Scientist: The surface our nanobody covers is a mostly helical patch on the globin from Psychromonas sp. MB-3u-54, where hydrophobic side chains lie among charged ones.

The target sequence is: MSFESCEYGVGDNSYTMAGKLSGITKLVDDFYHNMNVFSKSKKIRDMHPSDLSESRKKLSCFLSGWLGGPKLYAEHYGSINIPLAHKHLSVGIEERDAWLLCMQKAIDQQPYEASFKIYLMAQLRVPAERIRMVSGT

The starting nanobody is: QVQLVESGGGLVQAEGSLRLSCLVSGDTSYALSMGWYRQAPGKQREFVARISLFGEIEYADSVRGRFTISKDNSKKTLYLQMGSLQPEDTAVYYCRLSSFSDYWGQGTQVTVSS

Predicted complex (target, then binder):
Amino acid sequence: MSFESCEYGVGDNSYTMAGKLSGITKLVDDFYHNMNVFSKSKKIRDMHPSDLSESRKKLSCFLSGWLGGPKLYAEHYGSINIPLAHKHLSVGIEERDAWLLCMQKAIDQQPYEASFKIYLMAQLRVPAERIRMVSGT
Amino acid sequence: QVQLVESGGGLVQAEGSLRLSCLVSGDTSYALSMGWYRQAPGKQREFVARISLFGEIEYADSVRGRFTISKDNSKKTLYLQMGSLQPEDTAVYYCRLSSFSDYWGQGTQVTVSS
Repeated sequence: MSFESCEYGVGDNSYTMAGKLSGITKLVDDFYHNMNVFSKSKKIRDMHPSDLSESRKKLSCFLSGWLGGPKLYAEHYGSINIPLAHKHLSVGIEERDAWLLCMQKAIDQQPYEASFKIYLMAQLRVPAERIRMVSGT
Repeated sequence: QVQLVESGGGLVQAEGSLRLSCLVSGDTSYALSMGWYRQAPGKQREFVARISLFGEIEYADSVRGRFTISKDNSKKTLYLQMGSLQPEDTAVYYCRLSSFSDYWGQGTQVTVSS
């Protein structure tokens, strides 16, 4: 995959291109909205509490640091091995793919550059697959 | 919207081989998986083979070892290589693309004579 001249994976470039914390918050809100409304995401949705406010905070904080911005997840929740924390769940291929579908729709809803949308989806496949691989082990 | 067009069906003798193709056109931005299903007369449509977003492959037990699913992203085509065909494989074969909704092709007839 080729990148734009700003090299999204360098420094905080991805964090900035995602709209910093406020942009990431909007992305996460749209993501969980999609998870609530799509029938194919029902199983992954049912792995979450009925109230998603904590889930939104955790994902927003995680994405902040993961995109090269402030390490908000560690600051608020401490250091954690994200794939290992999902070990007890039954995330299969269909659940991983449904999660990524919800995220793809949410990314398309943002005012992001087209090349960044492609980059971001490609990068998010990595943690999604790592969670699937360790789930149920 | 997504369109799926199957081809490659036909009449074949038992133990023969056939390769089905499914040409995909339109916006596939939200595609999760692609697969093949089949429907014999008087029966419900049944799963045959599927390839996931990441390329993981699953087969129905009845075709495992005889059929091979593959795709060519540059040609936007899904394939089903069918070997060791038997009369019970006779059906209309449908290509499916899973997205927010399911997209189905019109189907291609496969007839296996004894």

Numbering runs sequentially along each chain, without an antibody scheme. How do we judge a replacement?

Colleague: Each trial is compared with the parent sequence, the best design up to that point. All structures and binding outcomes here are computed, and none is measured.

Scientist: Take three replacements in the binder's CDR2: L to K at position 53, F to Y at position 54 and E to D at position 56.

Colleague: L53 rests on target D97 and L100, and F54 on target R96, L100, R125 and E129. E56 touches target I93 and forms a salt bridge with target R96. Predicted affinity is lower, with no reliable pose. Added polarity and a shorter acid may both cost something, but their effects can't be separated.

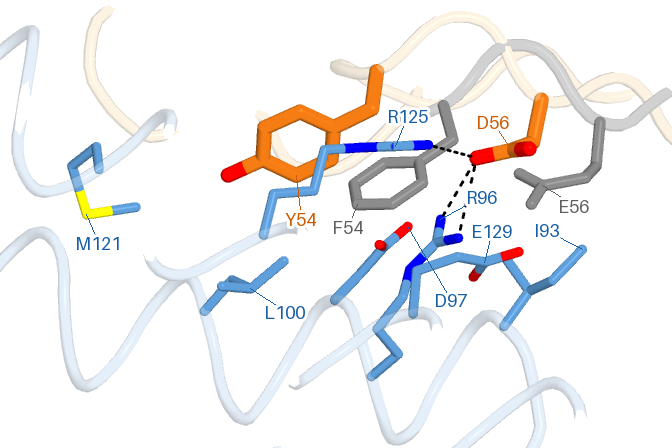
F to Y at position 54 and E to D at position 56 near target R96, L100 and E129, with old side chains gray, new ones orange and target residues blue. Each close-up shows one of several predicted models, with close polar atoms joined by dashes; only those that persist from model to model count as bonds in the text.

Scientist: What about S to A at position 29, in CDR1?

Colleague: S29 only grazes target Q104. The replacement lowers predicted affinity and leaves the binder's placement uncertain. So faint a contact doesn't explain that.

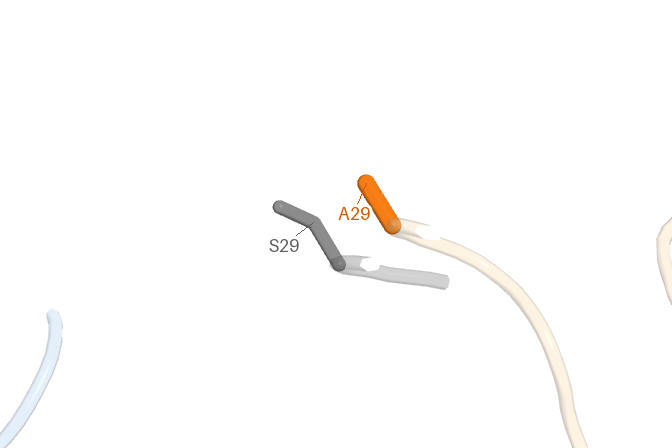
S to A at position 29, with no target residue near enough to draw.

Scientist: Suppose L to F at position 53 accompanies F to Y at position 54 and E to D at position 56.

Colleague: The old residues cover the target from I93 to L100, plus R125 and E129. Predicted affinity is lower, and no dependable pose emerges. The two replacements shared with the first trial could be responsible, though neither is isolated.

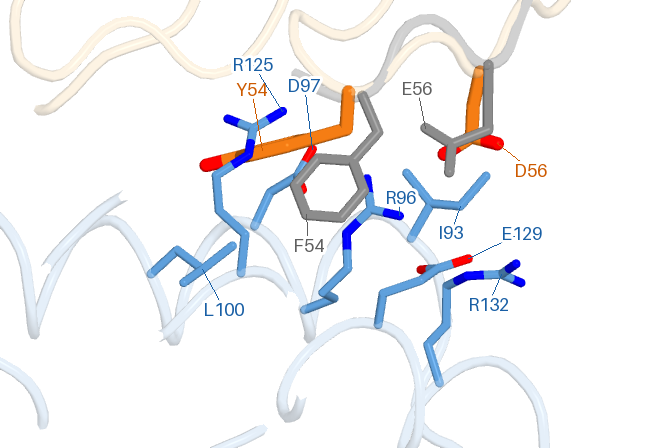
F to Y at position 54 and E to D at position 56, overlaid on the parent pose near target R96, R125 and E129.

Scientist: And D to Q at position 102, in CDR3?

Colleague: D102 makes a salt bridge with K40, on a target loop. With Q, predicted affinity is lower. The new contacts are uncertain, but a neutral amide probably can't replace the attraction between opposite charges.

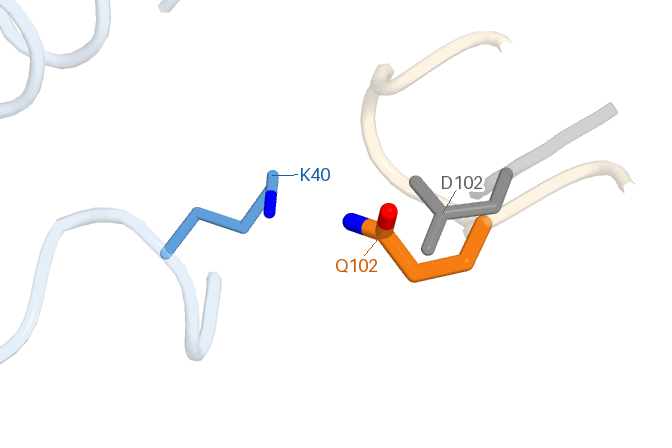
D to Q at position 102, beside target K40.

Scientist: How does E to Q at position 56 fare?

Colleague: E56 touches target I93 and pairs with target R96, but also sits near the like charge of target E129. Predicted affinity comes out lower, without a trustworthy pose. The salt bridge may be worth more than relief from that repulsion.

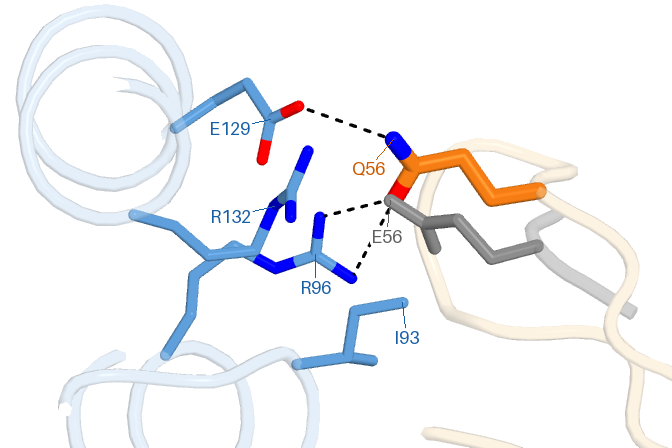
E to Q at position 56, among target I93, R96 and E129.

Scientist: Consider S to R at position 52, F to Q at position 54 and S to T at position 99.

Colleague: S52 brushes target I93, R96 and D97, F54 covers the patch around target L100, and S99 has a backbone hydrogen bond with target K40. Together they give lower predicted affinity and an unresolved pose. Losing hydrophobic surface at 54 is one possible cause among the three changes.

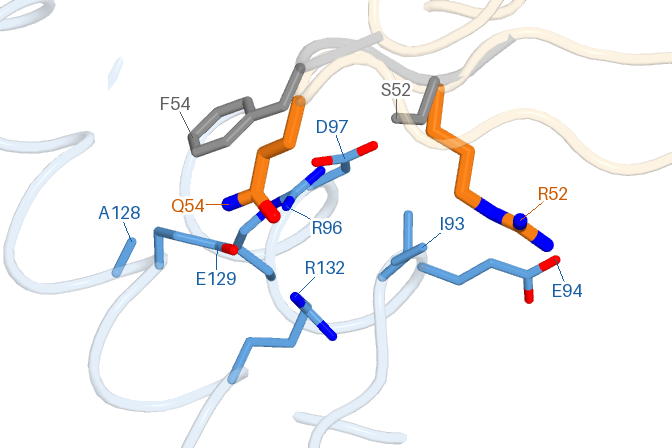
F to Q at position 54 and S to R at position 52, overlaid on the parent pose near target I93, E94 and R96.

Scientist: What of Y to F at position 30, F to I at position 100 and D to E at position 102?

Colleague: Y30 lies against target L101, Q104 and K105 and hydrogen-bonds to target D108. F100 meets target F38, L101 and K105, while D102 pairs with target K40. Predicted affinity is lower, and the model can't place the binder reliably. The missing hydroxyl, the lost ring or the longer acid could each contribute.

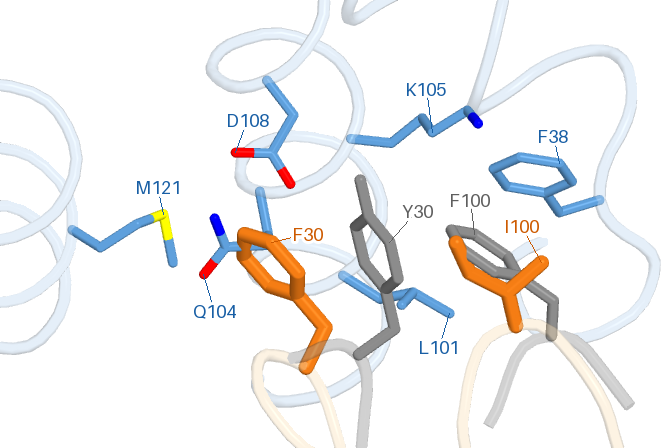
Y to F at position 30 and F to I at position 100, overlaid on the parent pose near target F38, L101 and D108.

Scientist: And F to H at position 54 alone?

Colleague: F54 lies across target R96, L100, R125 and E129. Histidine lowers predicted affinity, with no clear pose. Long charged side chains have hydrocarbon stems, so this patch may prefer a less polar partner.

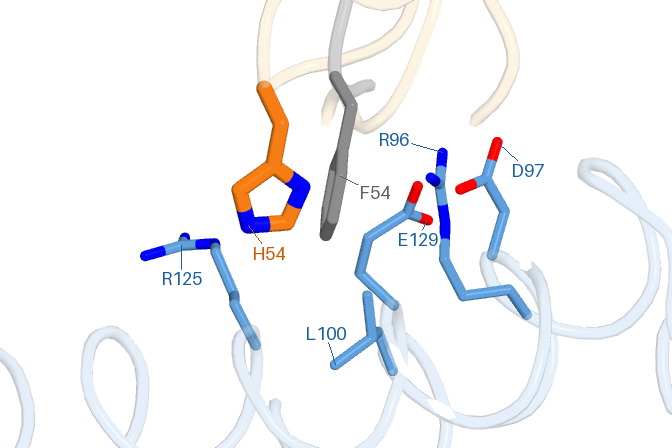
F to H at position 54, near target R96, L100, R125 and E129.

Scientist: What happens with F to W at position 100?

Colleague: F100 sits against target F38, L101 and K105. Predicted affinity is higher, and this becomes the parent sequence. W100 keeps those contacts and reaches target N34, suggesting that the larger ring covers the site better. Elsewhere, binder S29 gains a backbone hydrogen bond to target Q104. Target K40 loses its hydrogen bond with binder S98, but also its proximity to the like charge of binder R96.

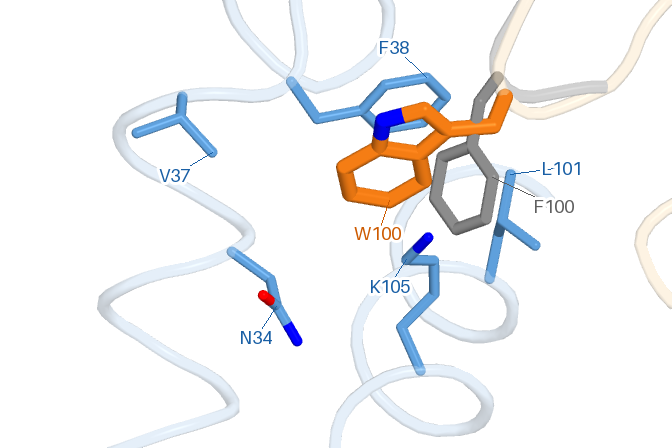
F to W at position 100, near target N34, F38, L101 and K105.

Scientist: Now S to R at position 52, F to L at position 54 and S to D at position 98?

Colleague: S52 skims target I93, R96 and D97, F54 occupies the patch at target L100, and S98 hardly reaches target K40. Predicted affinity is higher, so all three are carried forward. R52 rests on target I93 and forms a salt bridge with target E94. L54 retains target R96, L100 and R125, and D98 pairs with target K40. The new charge pairs plausibly outweigh a lost backbone hydrogen bond between binder L53 and target D97, and binder R96 nearing K40 again. This trial can't assign individual credit.

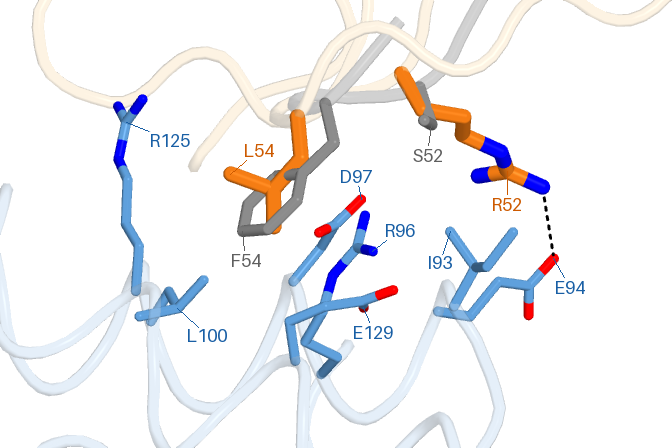
F to L at position 54 and S to R at position 52, near target I93, E94, L100 and R125.

Scientist: How about D to P at position 98, S to K at position 101 and D to L at position 102?

Colleague: Both aspartates form salt bridges with target K40, which S101 touches lightly. Predicted affinity is far lower, with no credible pose. Removing two acids and adding a positive charge probably makes the loop a poor match for K40, and proline may also distort it.

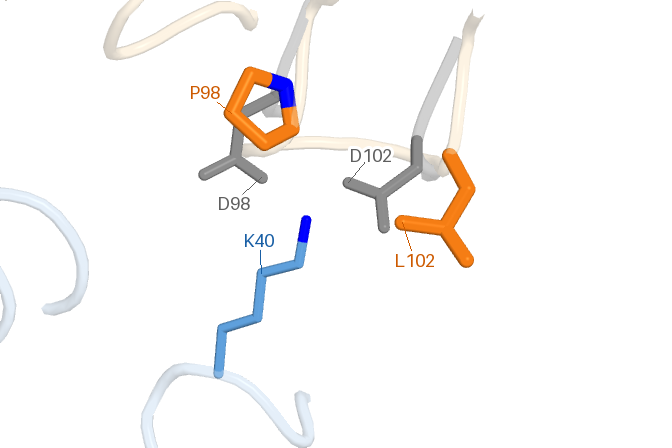
D to P at position 98 and D to L at position 102, overlaid on the parent pose beside target K40.

Scientist: What does S to A at position 29 do in this parent sequence?

Colleague: Here S29 has a backbone hydrogen bond to target Q104. Predicted affinity is much higher, and A29 joins the parent sequence. It nestles against target I118, a suitable partner for a methyl group. Binder Y30 gains target M121 while leaving L101 and K105. Binder L54 gains target E129, binder W100 gains target V37, and binder L32 leaves target D97. The same replacement lowers predicted affinity in the starting design, so its benefit seems to depend on a shift that the intervening replacements allow.

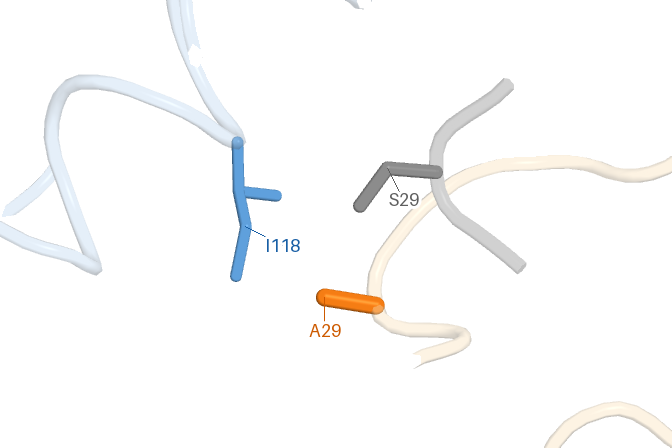
S to A at position 29 beside target I118, with the old binder overlaid on the new pose.

Scientist: And S to R at position 99?

Colleague: S99 makes a backbone hydrogen bond with target K40. Predicted affinity falls far lower. R99 only grazes target F38, K40, L101 and Q104, and binder Y30 loses its packing and hydrogen bond with target D108. A bulky positive residue near K40 may unsettle the neighbouring loop too.

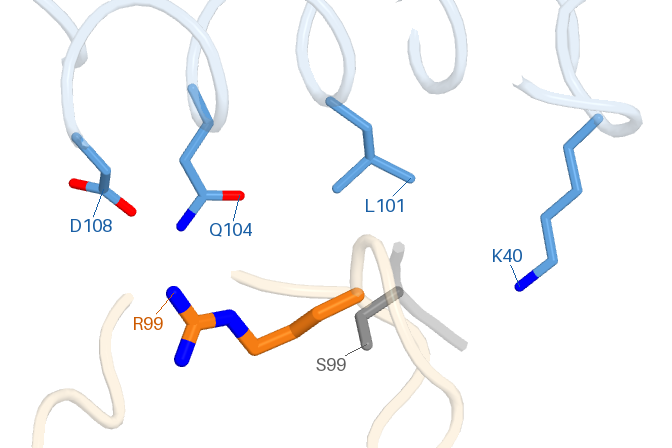
S to R at position 99, near target K40, L101, Q104 and D108.

Scientist: Take L to Y at position 54, E to D at position 58 and W to F at position 100.

Colleague: L54 touches target R96, R125 and E129, and E58 has no consistent partner. W100 spans target N34, V37, F38, C102 and K105. The variant has much lower predicted affinity and no settled pose. A smaller ring at 100 or extra bulk at 54 could explain it, though 58 can't be excluded.

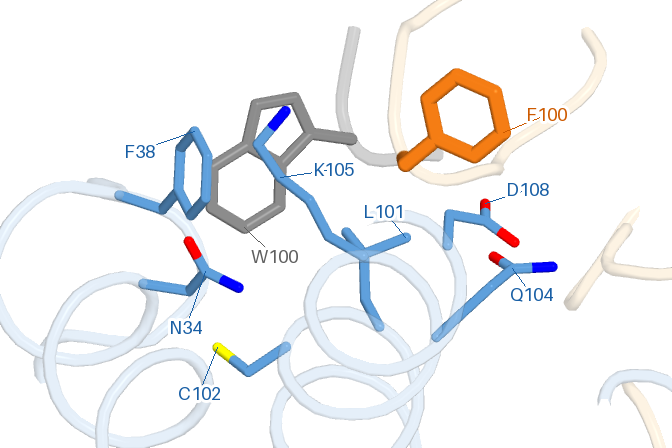
W to F at position 100, near target N34, F38, C102 and K105.

Scientist: What about L to W at position 54?

Colleague: L54 rests on target R96, R125 and E129. With tryptophan, predicted affinity is far lower. W54 touches the same residues, but binder R52 loses its salt bridge to target E94, and binder L53 leaves target D97 and L100. The large ring probably displaces its neighbours. New CDR1 contacts with target D97, Q104 and R125 apparently don't compensate.

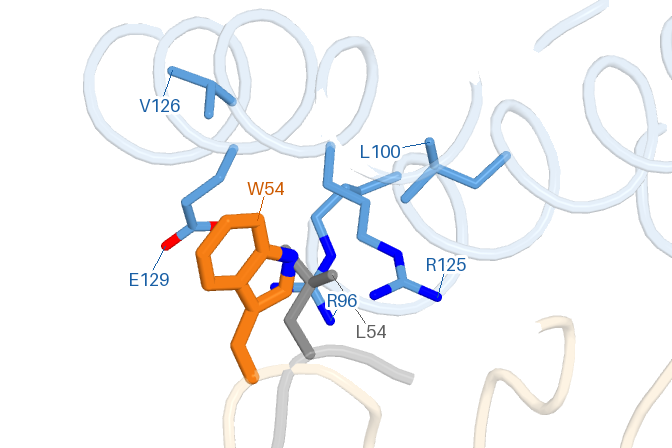
L to W at position 54, near target R96, L100, R125 and E129.

Scientist: And R to S at position 52 by itself?

Colleague: R52 lies on target I93 and pairs with target E94. This makes predicted affinity much lower. S52 merely brushes target I93, R96 and D97. Binder Y30 loses target M121 and binder W100 loses target V37 and C102, although binder L32 gains target L101. This isolates the value of R52, which likely comes from both reach and charge.

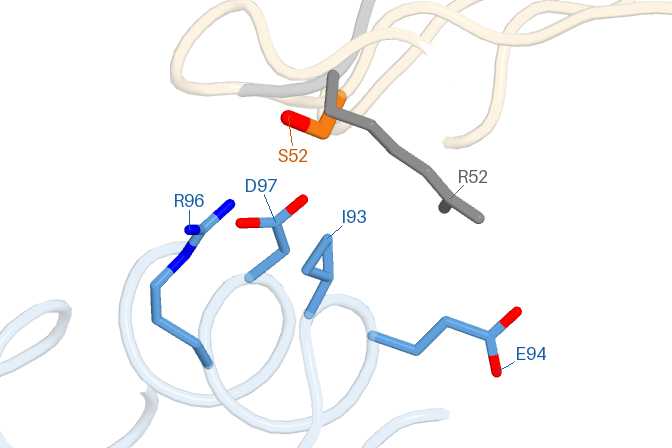
R to S at position 52, near target I93, E94, R96 and D97.

Scientist: Suppose R to S at position 52 comes with L to Y at position 54 and D to S at position 98.

Colleague: R52 and D98 pair with target E94 and K40 respectively, and L54 meets target R96, R125 and E129. Predicted affinity is far lower, and the pose is uncertain. Removing both charges is a plausible cause, but losing R52 is costly alone, so the share of D98 is unknown.

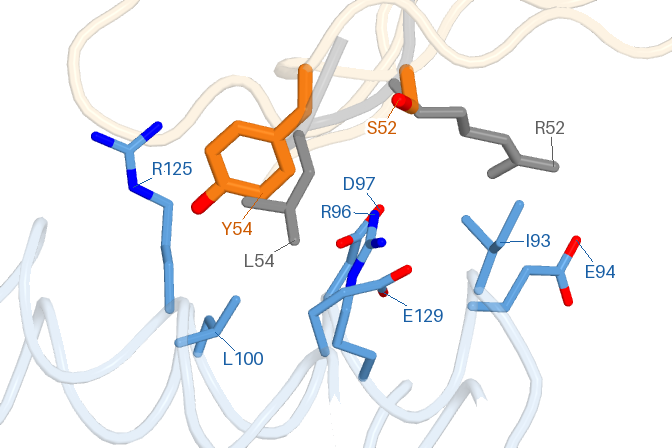
L to Y at position 54 and R to S at position 52, near target I93, E94, R96 and R125.

Scientist: How does D to E at position 102 do alone?

Colleague: D102 holds a salt bridge with target K40. The result is a much lower predicted affinity. E102 keeps the charge yet scarcely contacts K40, suggesting that one extra methylene puts the carboxylate out of position.

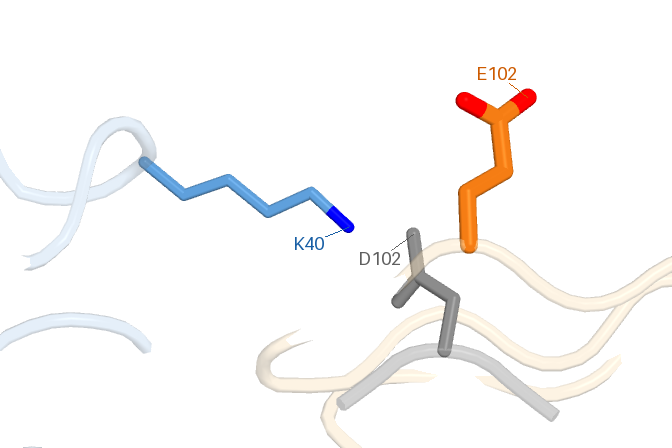
D to E at position 102, beside target K40.

Scientist: Which design is best overall?

Colleague: The one with S to A at position 29, S to R at position 52, F to L at position 54, S to D at position 98 and F to W at position 100. Its predicted affinity is far higher than the starting design's, and its interface is modelled with confidence.

Its sequence is: QVQLVESGGGLVQAEGSLRLSCLVSGDTAYALSMGWYRQAPGKQREFVARIRLLGEIEYADSVRGRFTISKDNSKKTLYLQMGSLQPEDTAVYYCRLDSWSDYWGQGTQVTVSS

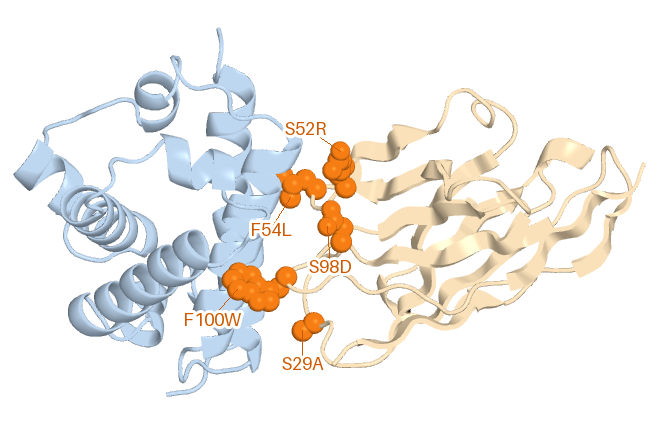
The final complex, with the target pale blue, the binder pale orange and side chains that differ from the start as orange spheres.

Scientist: So what does this target want from a binder?

Colleague: In CDR3, the predictions favor a broad aromatic, W100, against target V37, F38 and their neighbours. Around target K40 they favor a short acid at 102 and a small serine at 99. D98 adds a salt bridge there, though its benefit is never isolated.

In CDR2, they favor a long positive R52 for target E94 and a negative E56 for target R96. Between those, L53 and L54 supply hydrophobic packing of moderate size, although leucine's advantage over phenylalanine at 54 is untested alone. In CDR1, Y30 hydrogen-bonds to target D108, and a small A29 against target I118 is favored once the other replacements are present.

The predictions argue against histidine or tryptophan at 54, arginine at 99, serine at 52, neutral amides at 56 or 102, and even a longer acid at 102.